# Side-chain changes in a minibinder against a Bdellovibrio endonuclease/exonuclease/phosphatase domain-containing protein

Target sequence: MVPFIVPAKEKVLLKIGEAPKLPLASSQFDIFVWNVYKGQKAHLFEQDFKRLGENKDFIFLQEALLDQRMPAMWRSDFSAYEWHLAQSFHYKKDLSSTGVAIGSKLTPLSVDFIRSKTRELFWLTPKLTLFSEYSFGEKKALFVCTHVLNFVTLKAFTSSLYEIAEKISHFDGPVVLAGDFNTWNFKRYMIMKSIFRELGLEHLDLEDDGRILKLDHVFVRGFDVVKAKVHHTIVSSDHFPLEITLKL

Starting binder, 90 residues: MERVRRRARRTMRRLRRRLERIKRRAKAGADPAELQRELLQVAADFMEFLYQSALADRQVGNNDFYAATDPDEDDGLVRFMVEVLKEITK

Predicted complex (target, then binder):
Amino acid sequence: MVPFIVPAKEKVLLKIGEAPKLPLASSQFDIFVWNVYKGQKAHLFEQDFKRLGENKDFIFLQEALLDQRMPAMWRSDFSAYEWHLAQSFHYKKDLSSTGVAIGSKLTPLSVDFIRSKTRELFWLTPKLTLFSEYSFGEKKALFVCTHVLNFVTLKAFTSSLYEIAEKISHFDGPVVLAGDFNTWNFKRYMIMKSIFRELGLEHLDLEDDGRILKLDHVFVRGFDVVKAKVHHTIVSSDHFPLEITLKL
Amino acid sequence: MERVRRRARRTMRRLRRRLERIKRRAKAGADPAELQRELLQVAADFMEFLYQSALADRQVGNNDFYAATDPDEDDGLVRFMVEVLKEITK
């Protein structure tokens, strides 16, 4: 018997919190991208998340854990944020769930997802990509938060990227695509860059990049890049947070 | 870089030998739960190997890409892990 429950398609998406419906104060905005490793280093994680995530316009998470701690922190320290999640699975023990999330001071116009056909850990868990459209005045922008397959063949990895690319290809406008691509070798890295370059997305070079494995990436289309950096001194996750400042 | 690559090849051979042993024990009817835990440990050790290989690349000044590992061998190991998992769950 497996220790996980994969939710039915209609139960994948979850909303936590309510945005105050304020427009962005500026055409310039900040994005925080982080695989939080389920917040396993609890106290250190909460301090880092609050300090680095507070005042960001958009927060992209992978391996978010919906136990009691993370939602409580969101309701208290991030009360102005609306969180949309795509849930990969629930733990049978306590029914907590994990997946990808986008938190924002804005309410999205639409939210959708792709769930990988191949399961992680070779049998059990899918990976998710979350798609949220946001209004920027008279324009729409597509924000894509991904956690890509890790322990799979190169063929399965490549196929999953094409599925994400196909969905993006139907959107005509500015795009932010970010997350954990699990590009742990040269071939995965080059395939990823090639696929999204075909859609006109620019792969961002990141300042202060102290990473040993470059697994987390940001692609943009239709935005000016003001700043893009790695927070390489943060040790509360096995991934470093990324910080991006964009202008429309 | 040649010393780093030789160490990488040795590590990969060790991981493959562990996978072969797990597969043989699965065919011999060993406890599937025990074998699954051992397989996950091989996967964890493979991730550590990838990290150490990337670190070695950095330490010899190779910052352009992951040069210490062979992507075809990496993919081959993952394919073998999938094969072993199928044997465990047969």
């Amino acid at each position: 018997m497996v220790p996980f429950i994969v939710p039915a398609k209609e139960k994948v998406l979850l909303k936590i919190g309510e945005a105050p419906k304020l427009p962005l104060a500026s055409s310039q905005f900040d994005i925080f991208v982080w695989n939080v490793y389920k917040g396993q280093k609890a106290h250190l994680f909460e301090q880092d998340f609050k300090r680095l995530g507070e005042n960001k316009d958009f927060i992209f998470l992978q391996e978010a854990l919906l136990d009691q701690r993370m939602p409580a922190m969101w309701r208290s320290d991030f009360s102005a944020y609306e969180w949309h999640l795509a849930q990969s699975f629930h733990y049978k023990k306590d029914l907590s769930s994990t997946g990808v999330a986008i938190g924002s001071k804005l309410t999205p116009l639409s939210v959708d997802f792709i769930r990988s056909k191949t399961r992680e850990l070779f049998w059990l868990t899918p990976k998710l990509t979350l798609f949220s459209e946001y209004s920027f005045g008279e324009k729409k922008a597509l924000f894509v938060c991904t956690h890509v397959l890790n322990f799979v063949t190169l063929k399965a990895f490549t196929s999953s990227l094409y599925e994400i690319a196909e969905k993006i290809s139907h959107f005509d406008g500015p795009v932010v695509l970010a997350g954990d691509f699990n590009t742990w070798n040269f071939k995965r890295y080059m395939i990823m860059k090639s696929i999204f370059r075909e859609l006109g997305l620019e792969h961002l070079d990141l300042e202060d990049d102290g990473r040993i494995l470059k697994l987390d990436h940001v692609f943009v289309r239709g935005f000016d890049v003001v700043k893009a950096k790695v927070h390489h001194t943060i040790v509360s996750s096995d991934h470093f947070p990324l910080e991006i400042t964009l202008k429309l | 870089m040649e010393r780093v690559r030789r160490r990488a090849r040795r590590t990969m051979r060790r991981l493959r030998r562990r996978l072969e042993r797990i597969k043989r024990r699965a065919k011999a009817g060993a406890d599937p739960a025990e074998l699954q835990r051992e397989l996950l440990q091989v996967a964890a050790d493979f991730m550590e190997f990838l990290y150490q290989s990337a670190l070695a690349d950095r330490q010899v000044g190779n910052n352009d890409f992951y040069a210490a590992t062979d992507p075809d061998e990496d993919d081959g190991l993952v394919r073998f892990m999938v094969e072993v998992l199928k044997e465990i769950t047969k």

The site on this Bdellovibrio protein consists mostly of loops. They present aromatic side chains (F122, W123, F151 and W184) and aliphatic ones (V152, I212 and L213), while target N185 leads into a helix bearing the positively charged K187 and R188. The binder meets this surface with its second and third helices and the loop between them.

All structures and binding effects described here are predicted by computation, not measured. Each mutant is made from the running best and compared with it.

1. R79→D, in helix 3, is predicted to strengthen binding and becomes the running best. The arginine rests against target T153, whereas the aspartate only grazes T153 and L154. The larger change is at binder D75, which leaves target L154 for a hydrogen bond with N185 and salt bridges with K187 and R188. Removing a positive charge may free D75 to pair with this basic patch.

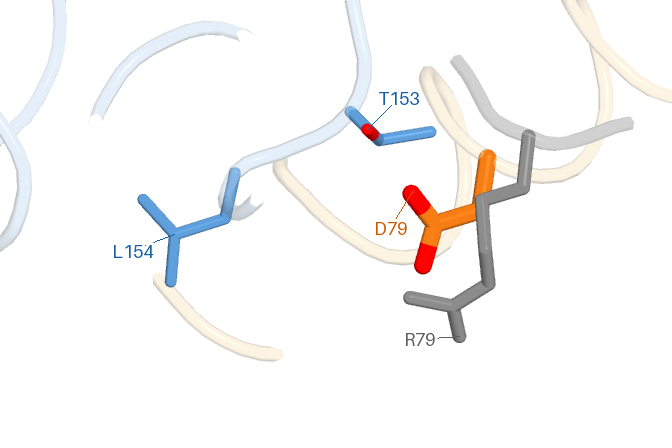
R79→D beside target T153 and L154, with the old side chain in gray, the new one in orange and target residues in blue. The close-ups each come from a single predicted structure, whose polar contacts are dashed; only those that persist from model to model count as bonds in the text.

2. F65→P, in the binder's loop, leaves computed binding about level and is not kept. Proline retains the contact with target K214 but gives up F186 and Y189. Binder Y66 picks up target Y189, which may offset the loss.

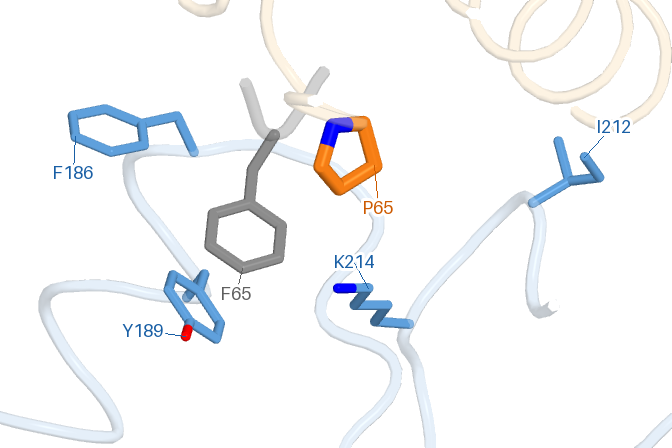
F65→P with target F186, Y189, I212 and K214.

3. With D74→T, in helix 3, computed binding goes up, and the mutation is carried forward. The aspartate only skims target W184 and N185, while threonine forms a hydrogen bond with N185. A neutral hydroxyl probably suits this spot beside a tryptophan better than an unpaired charge, even though binder D75 loses its salt bridge to target K187.

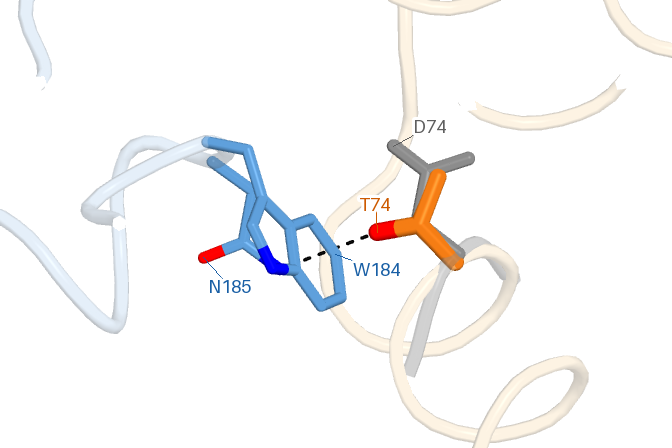
D74→T next to target W184 and N185.

4. V78→F, in helix 3, ranks far lower, so valine stays. Valine nestles among target F151, V152 and W184, but phenylalanine makes only glancing contacts there. Binder Y66 also loses its hydrogen bond to the backbone of target K214. The ring is probably too large for the space and disturbs the fit nearby.

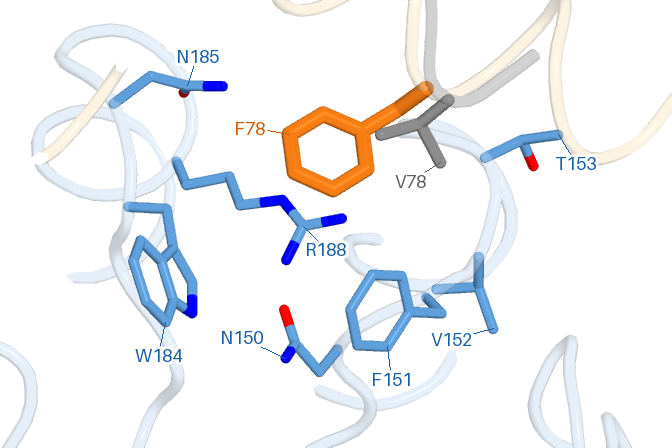
V78→F among target N150, F151, V152, W184 and R188.

5. L50→F, in helix 2, is predicted to be severely damaging and is dropped. Leucine lies against target W184, and the ring reaches N185 and L213 as well. However, binder A54 parts from target I212, and binder Y66 again loses its bond to the target's K214 backbone. The added bulk seems to gain local contact at the expense of its neighbors.

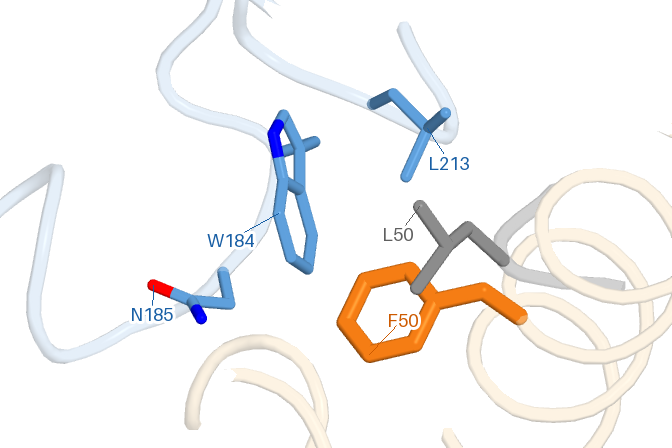
L50→F with target W184, N185 and L213.

6. L85→G, in helix 3, outperforms the running best in silico and replaces it. Leucine contacts target L121 and W123, which glycine hardly reaches. Elsewhere, binder L40 shifts from target F122 to W123, and binder M47 and D75 gain target W184 and L154, respectively. Glycine usually destabilizes a helix, so the benefit may come from letting the rest of the interface settle.

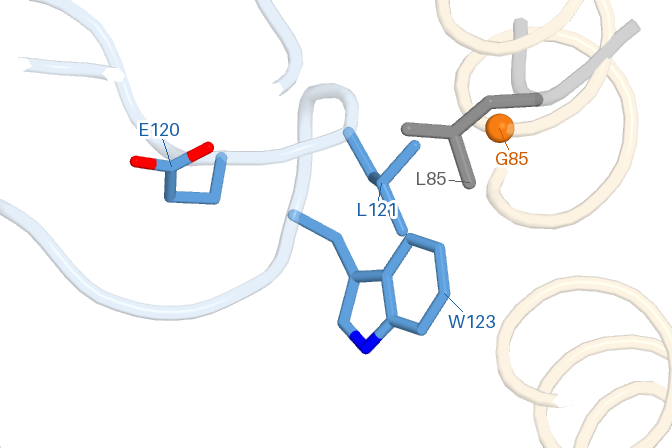
L85→G near target E120, L121 and W123.

7. F65→P, now tried alongside T74 and G85, again ranks about the same and is set aside. Proline loses target F186 and Y189, and this time binder Y66 takes up both, perhaps compensating for the missing ring.

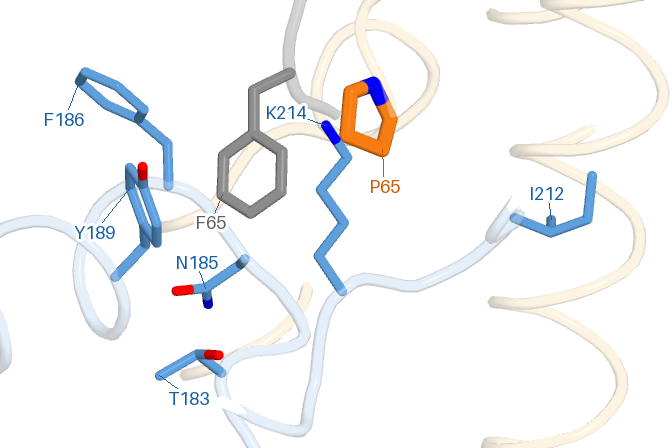
F65→P with target T183, N185, F186, Y189, I212 and K214.

8. D75→E, in helix 3, is predicted to be tolerated, with no gain to carry forward. Glutamate preserves the contact with target L154, the hydrogen bond to N185 and the salt bridge to R188, and also touches W184. Either acid appears able to reach the same polar partners.

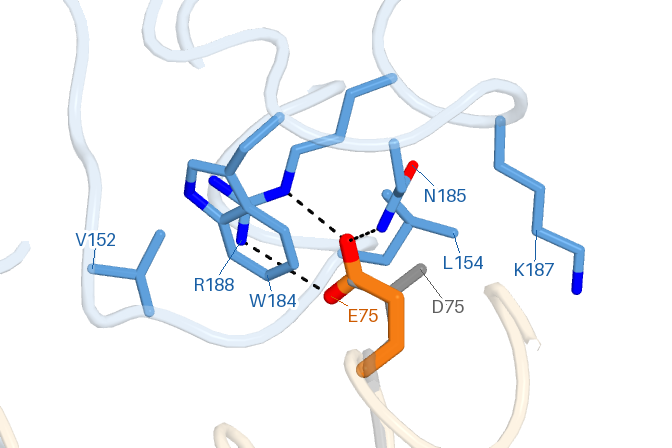
D75→E amid target L154, W184, N185, K187 and R188.

9. Computed binding holds steady with L39→D, in helix 2, and leucine is retained. A nonpolar contact with target W123 gives way to a hydrogen bond with the same residue. Tryptophan offers both a hydrophobic face and an NH donor, which may make this an even trade.

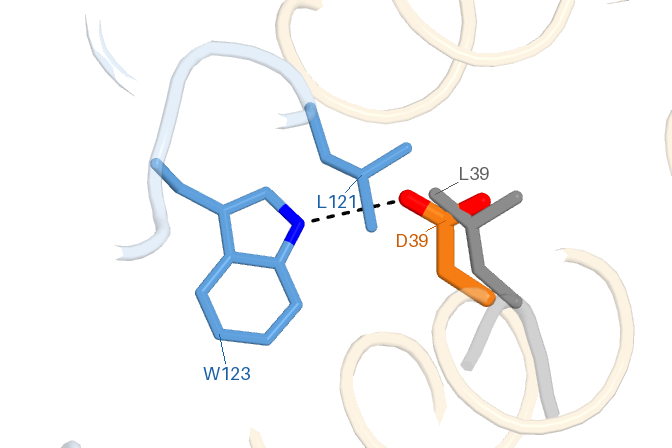
L39→D beside target L121 and W123.

10. A43→W, in helix 2, is predicted to weaken binding and is discarded. Alanine sits against target F151, and tryptophan keeps that contact while adding N150. Yet binder F46 and M47 both lose target F151, and binder L40 loses target W123. The large indole probably crowds out its neighbors.

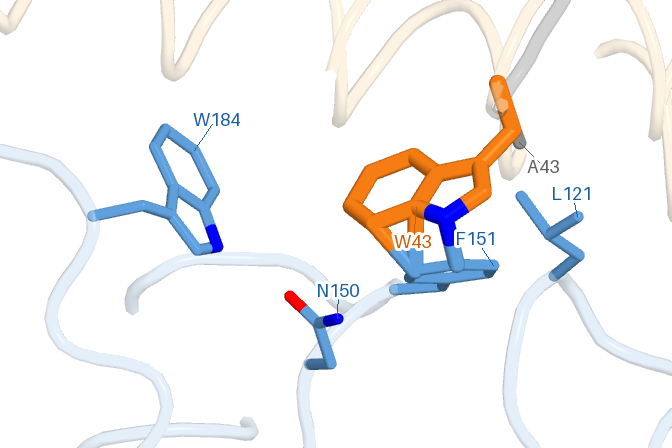
A43→W with target L121, N150, F151 and W184.

11. Q36→R, in helix 2, ranks alongside the running best, which stays unchanged. Both side chains lean on target W123. Arginine also reaches target V2, with no evident benefit.

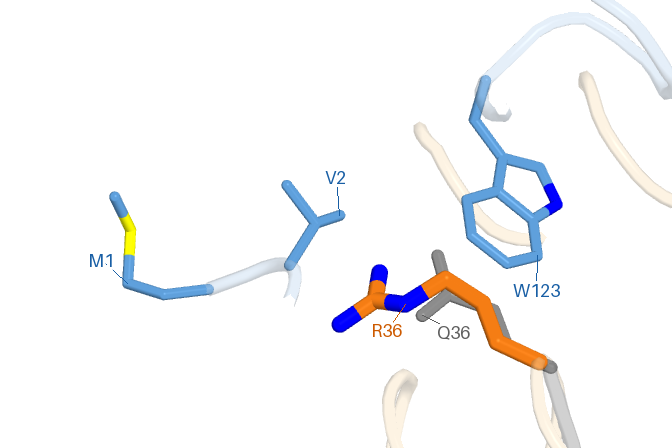
Q36→R near target M1, V2 and W123.

12. F46→I, in helix 2, makes little difference in silico and is not adopted. Phenylalanine touches target F151 and W184, whereas isoleucine has no consistent partner on the target. The contacts do not explain why this loss costs so little.

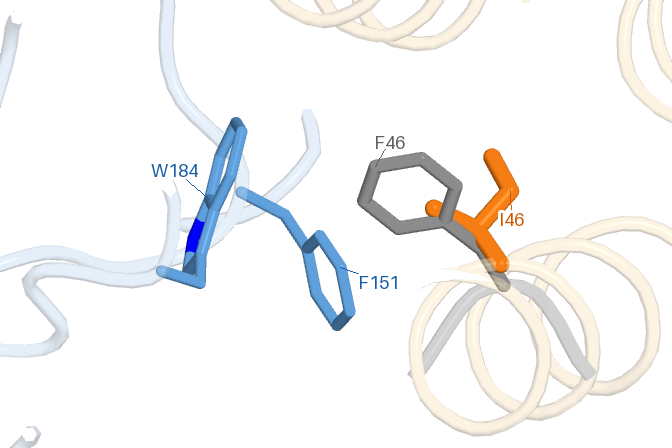
F46→I with target F151 and W184.

13. For V82→L, in helix 3, the predicted effect is neutral, so valine remains. Leucine extends the contact from target V152 alone to L121, F122 and T153, while binder D79 loses target T153. There appears to be room for a longer side chain, but no reward for filling it.

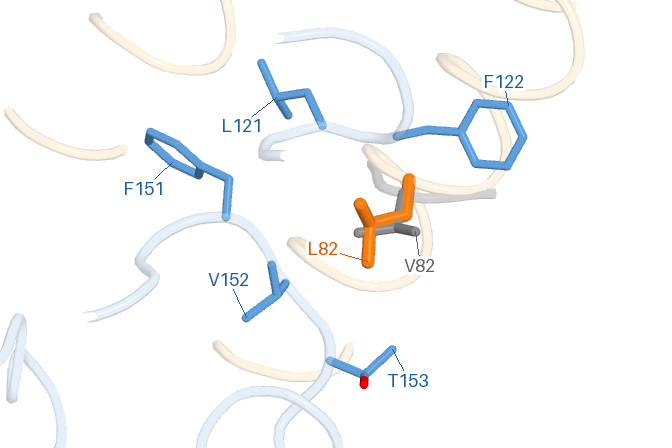
V82→L among target L121, F122, F151, V152 and T153.

14. Q36→S leaves the ranking essentially where it is and is not kept. Serine still touches target W123. Together with the arginine mutant, this suggests that length and charge matter little at binder position 36.

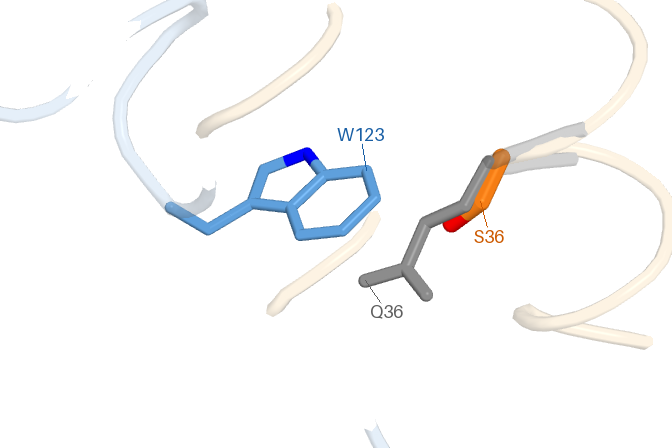
Q36→S beside target W123.

15. F65→W, in the loop, performs on a par with the running best in silico and does not displace it. Tryptophan holds on to target Y189 and K214 but loses F186. As with proline, touching F186 from this position seems dispensable.

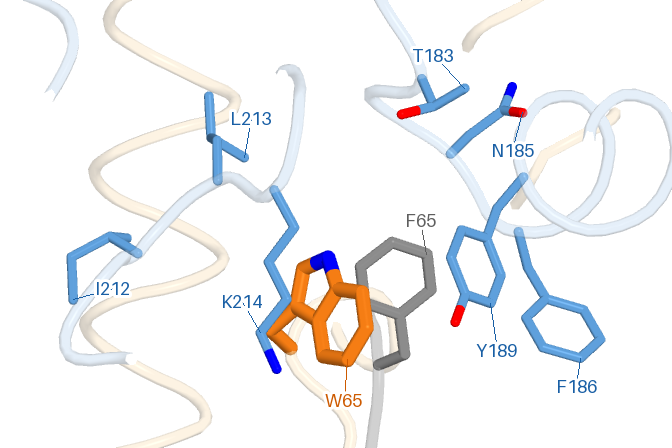
F65→W with target residues including F186, Y189 and K214.

16. D79→I is predicted to be tolerated, and aspartate stays. Both residues touch target T153, while binder D75 switches its salt bridge from target R188 to K187. Since an uncharged residue does as well here, the gain from R79→D probably owes more to removing arginine than to adding an acid.

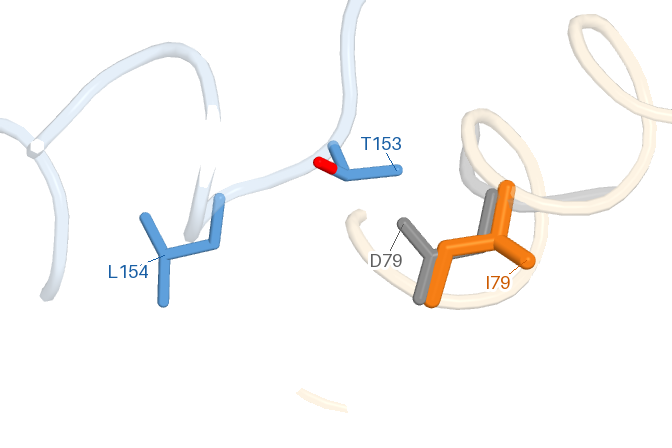
D79→I next to target T153 and L154.

17. F65→Y brings no clear change in computed binding and is not taken forward. Tyrosine keeps target F186, Y189 and K214, adds N185, and forms hydrogen bonds to the backbone of T183 and K214. Why these additions bring no advantage is not apparent from the contacts.

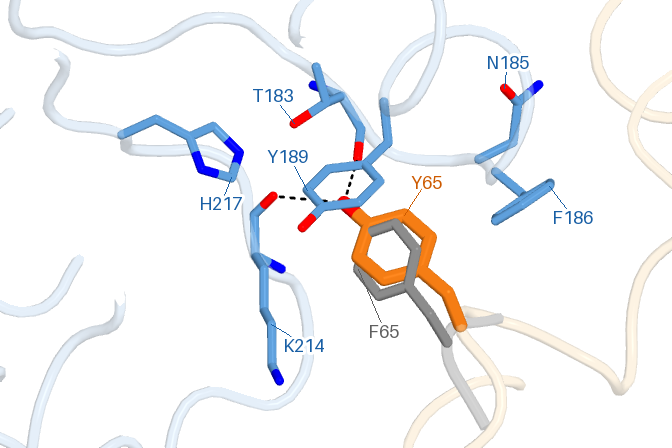
F65→Y with target T183, N185, F186, Y189, K214 and H217.

The best design overall carries D74→T + R79→D + L85→G. It ranks far higher than the starting binder, and its interface is predicted with confidence.

Final sequence: MERVRRRARRTMRRLRRRLERIKRRAKAGADPAELQRELLQVAADFMEFLYQSALADRQVGNNDFYAATDPDETDGLVDFMVEVGKEITK

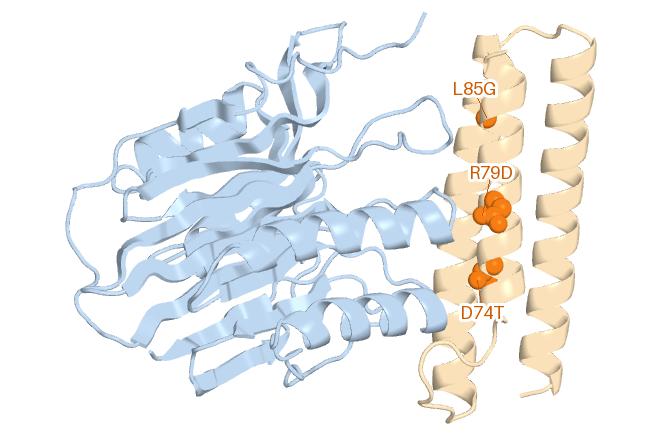
The whole final complex, with the target in pale blue, the binder in pale orange and the side chains that differ from the start as orange spheres.

The predictions favor a binder that meets target F151, V152 and W184 with compact hydrophobic side chains: alanine at 43, leucine at 50 and valine at 78, with M47 alongside. Large aromatic replacements are the thing to avoid, especially at 50 and 78. Binder Y51, A54, L55 and R58 cover target I212, and binder Y66 hydrogen-bonds to the backbone of target T183 and K214, although no mutant tests these positions.

Along helix 3, the predictions favor threonine over aspartate at 74, facing target N185, and accept either acid at 75, facing target N185 and R188. They prefer aspartate or isoleucine to arginine at 79, and glycine to leucine at 85. Binder positions 36, 39, 46, 65 and 82 accept the substitutions tried without improving. On this surface, computed binding appears to depend more on an uncrowded hydrophobic center and well-matched polar neighbors than on extra contacts.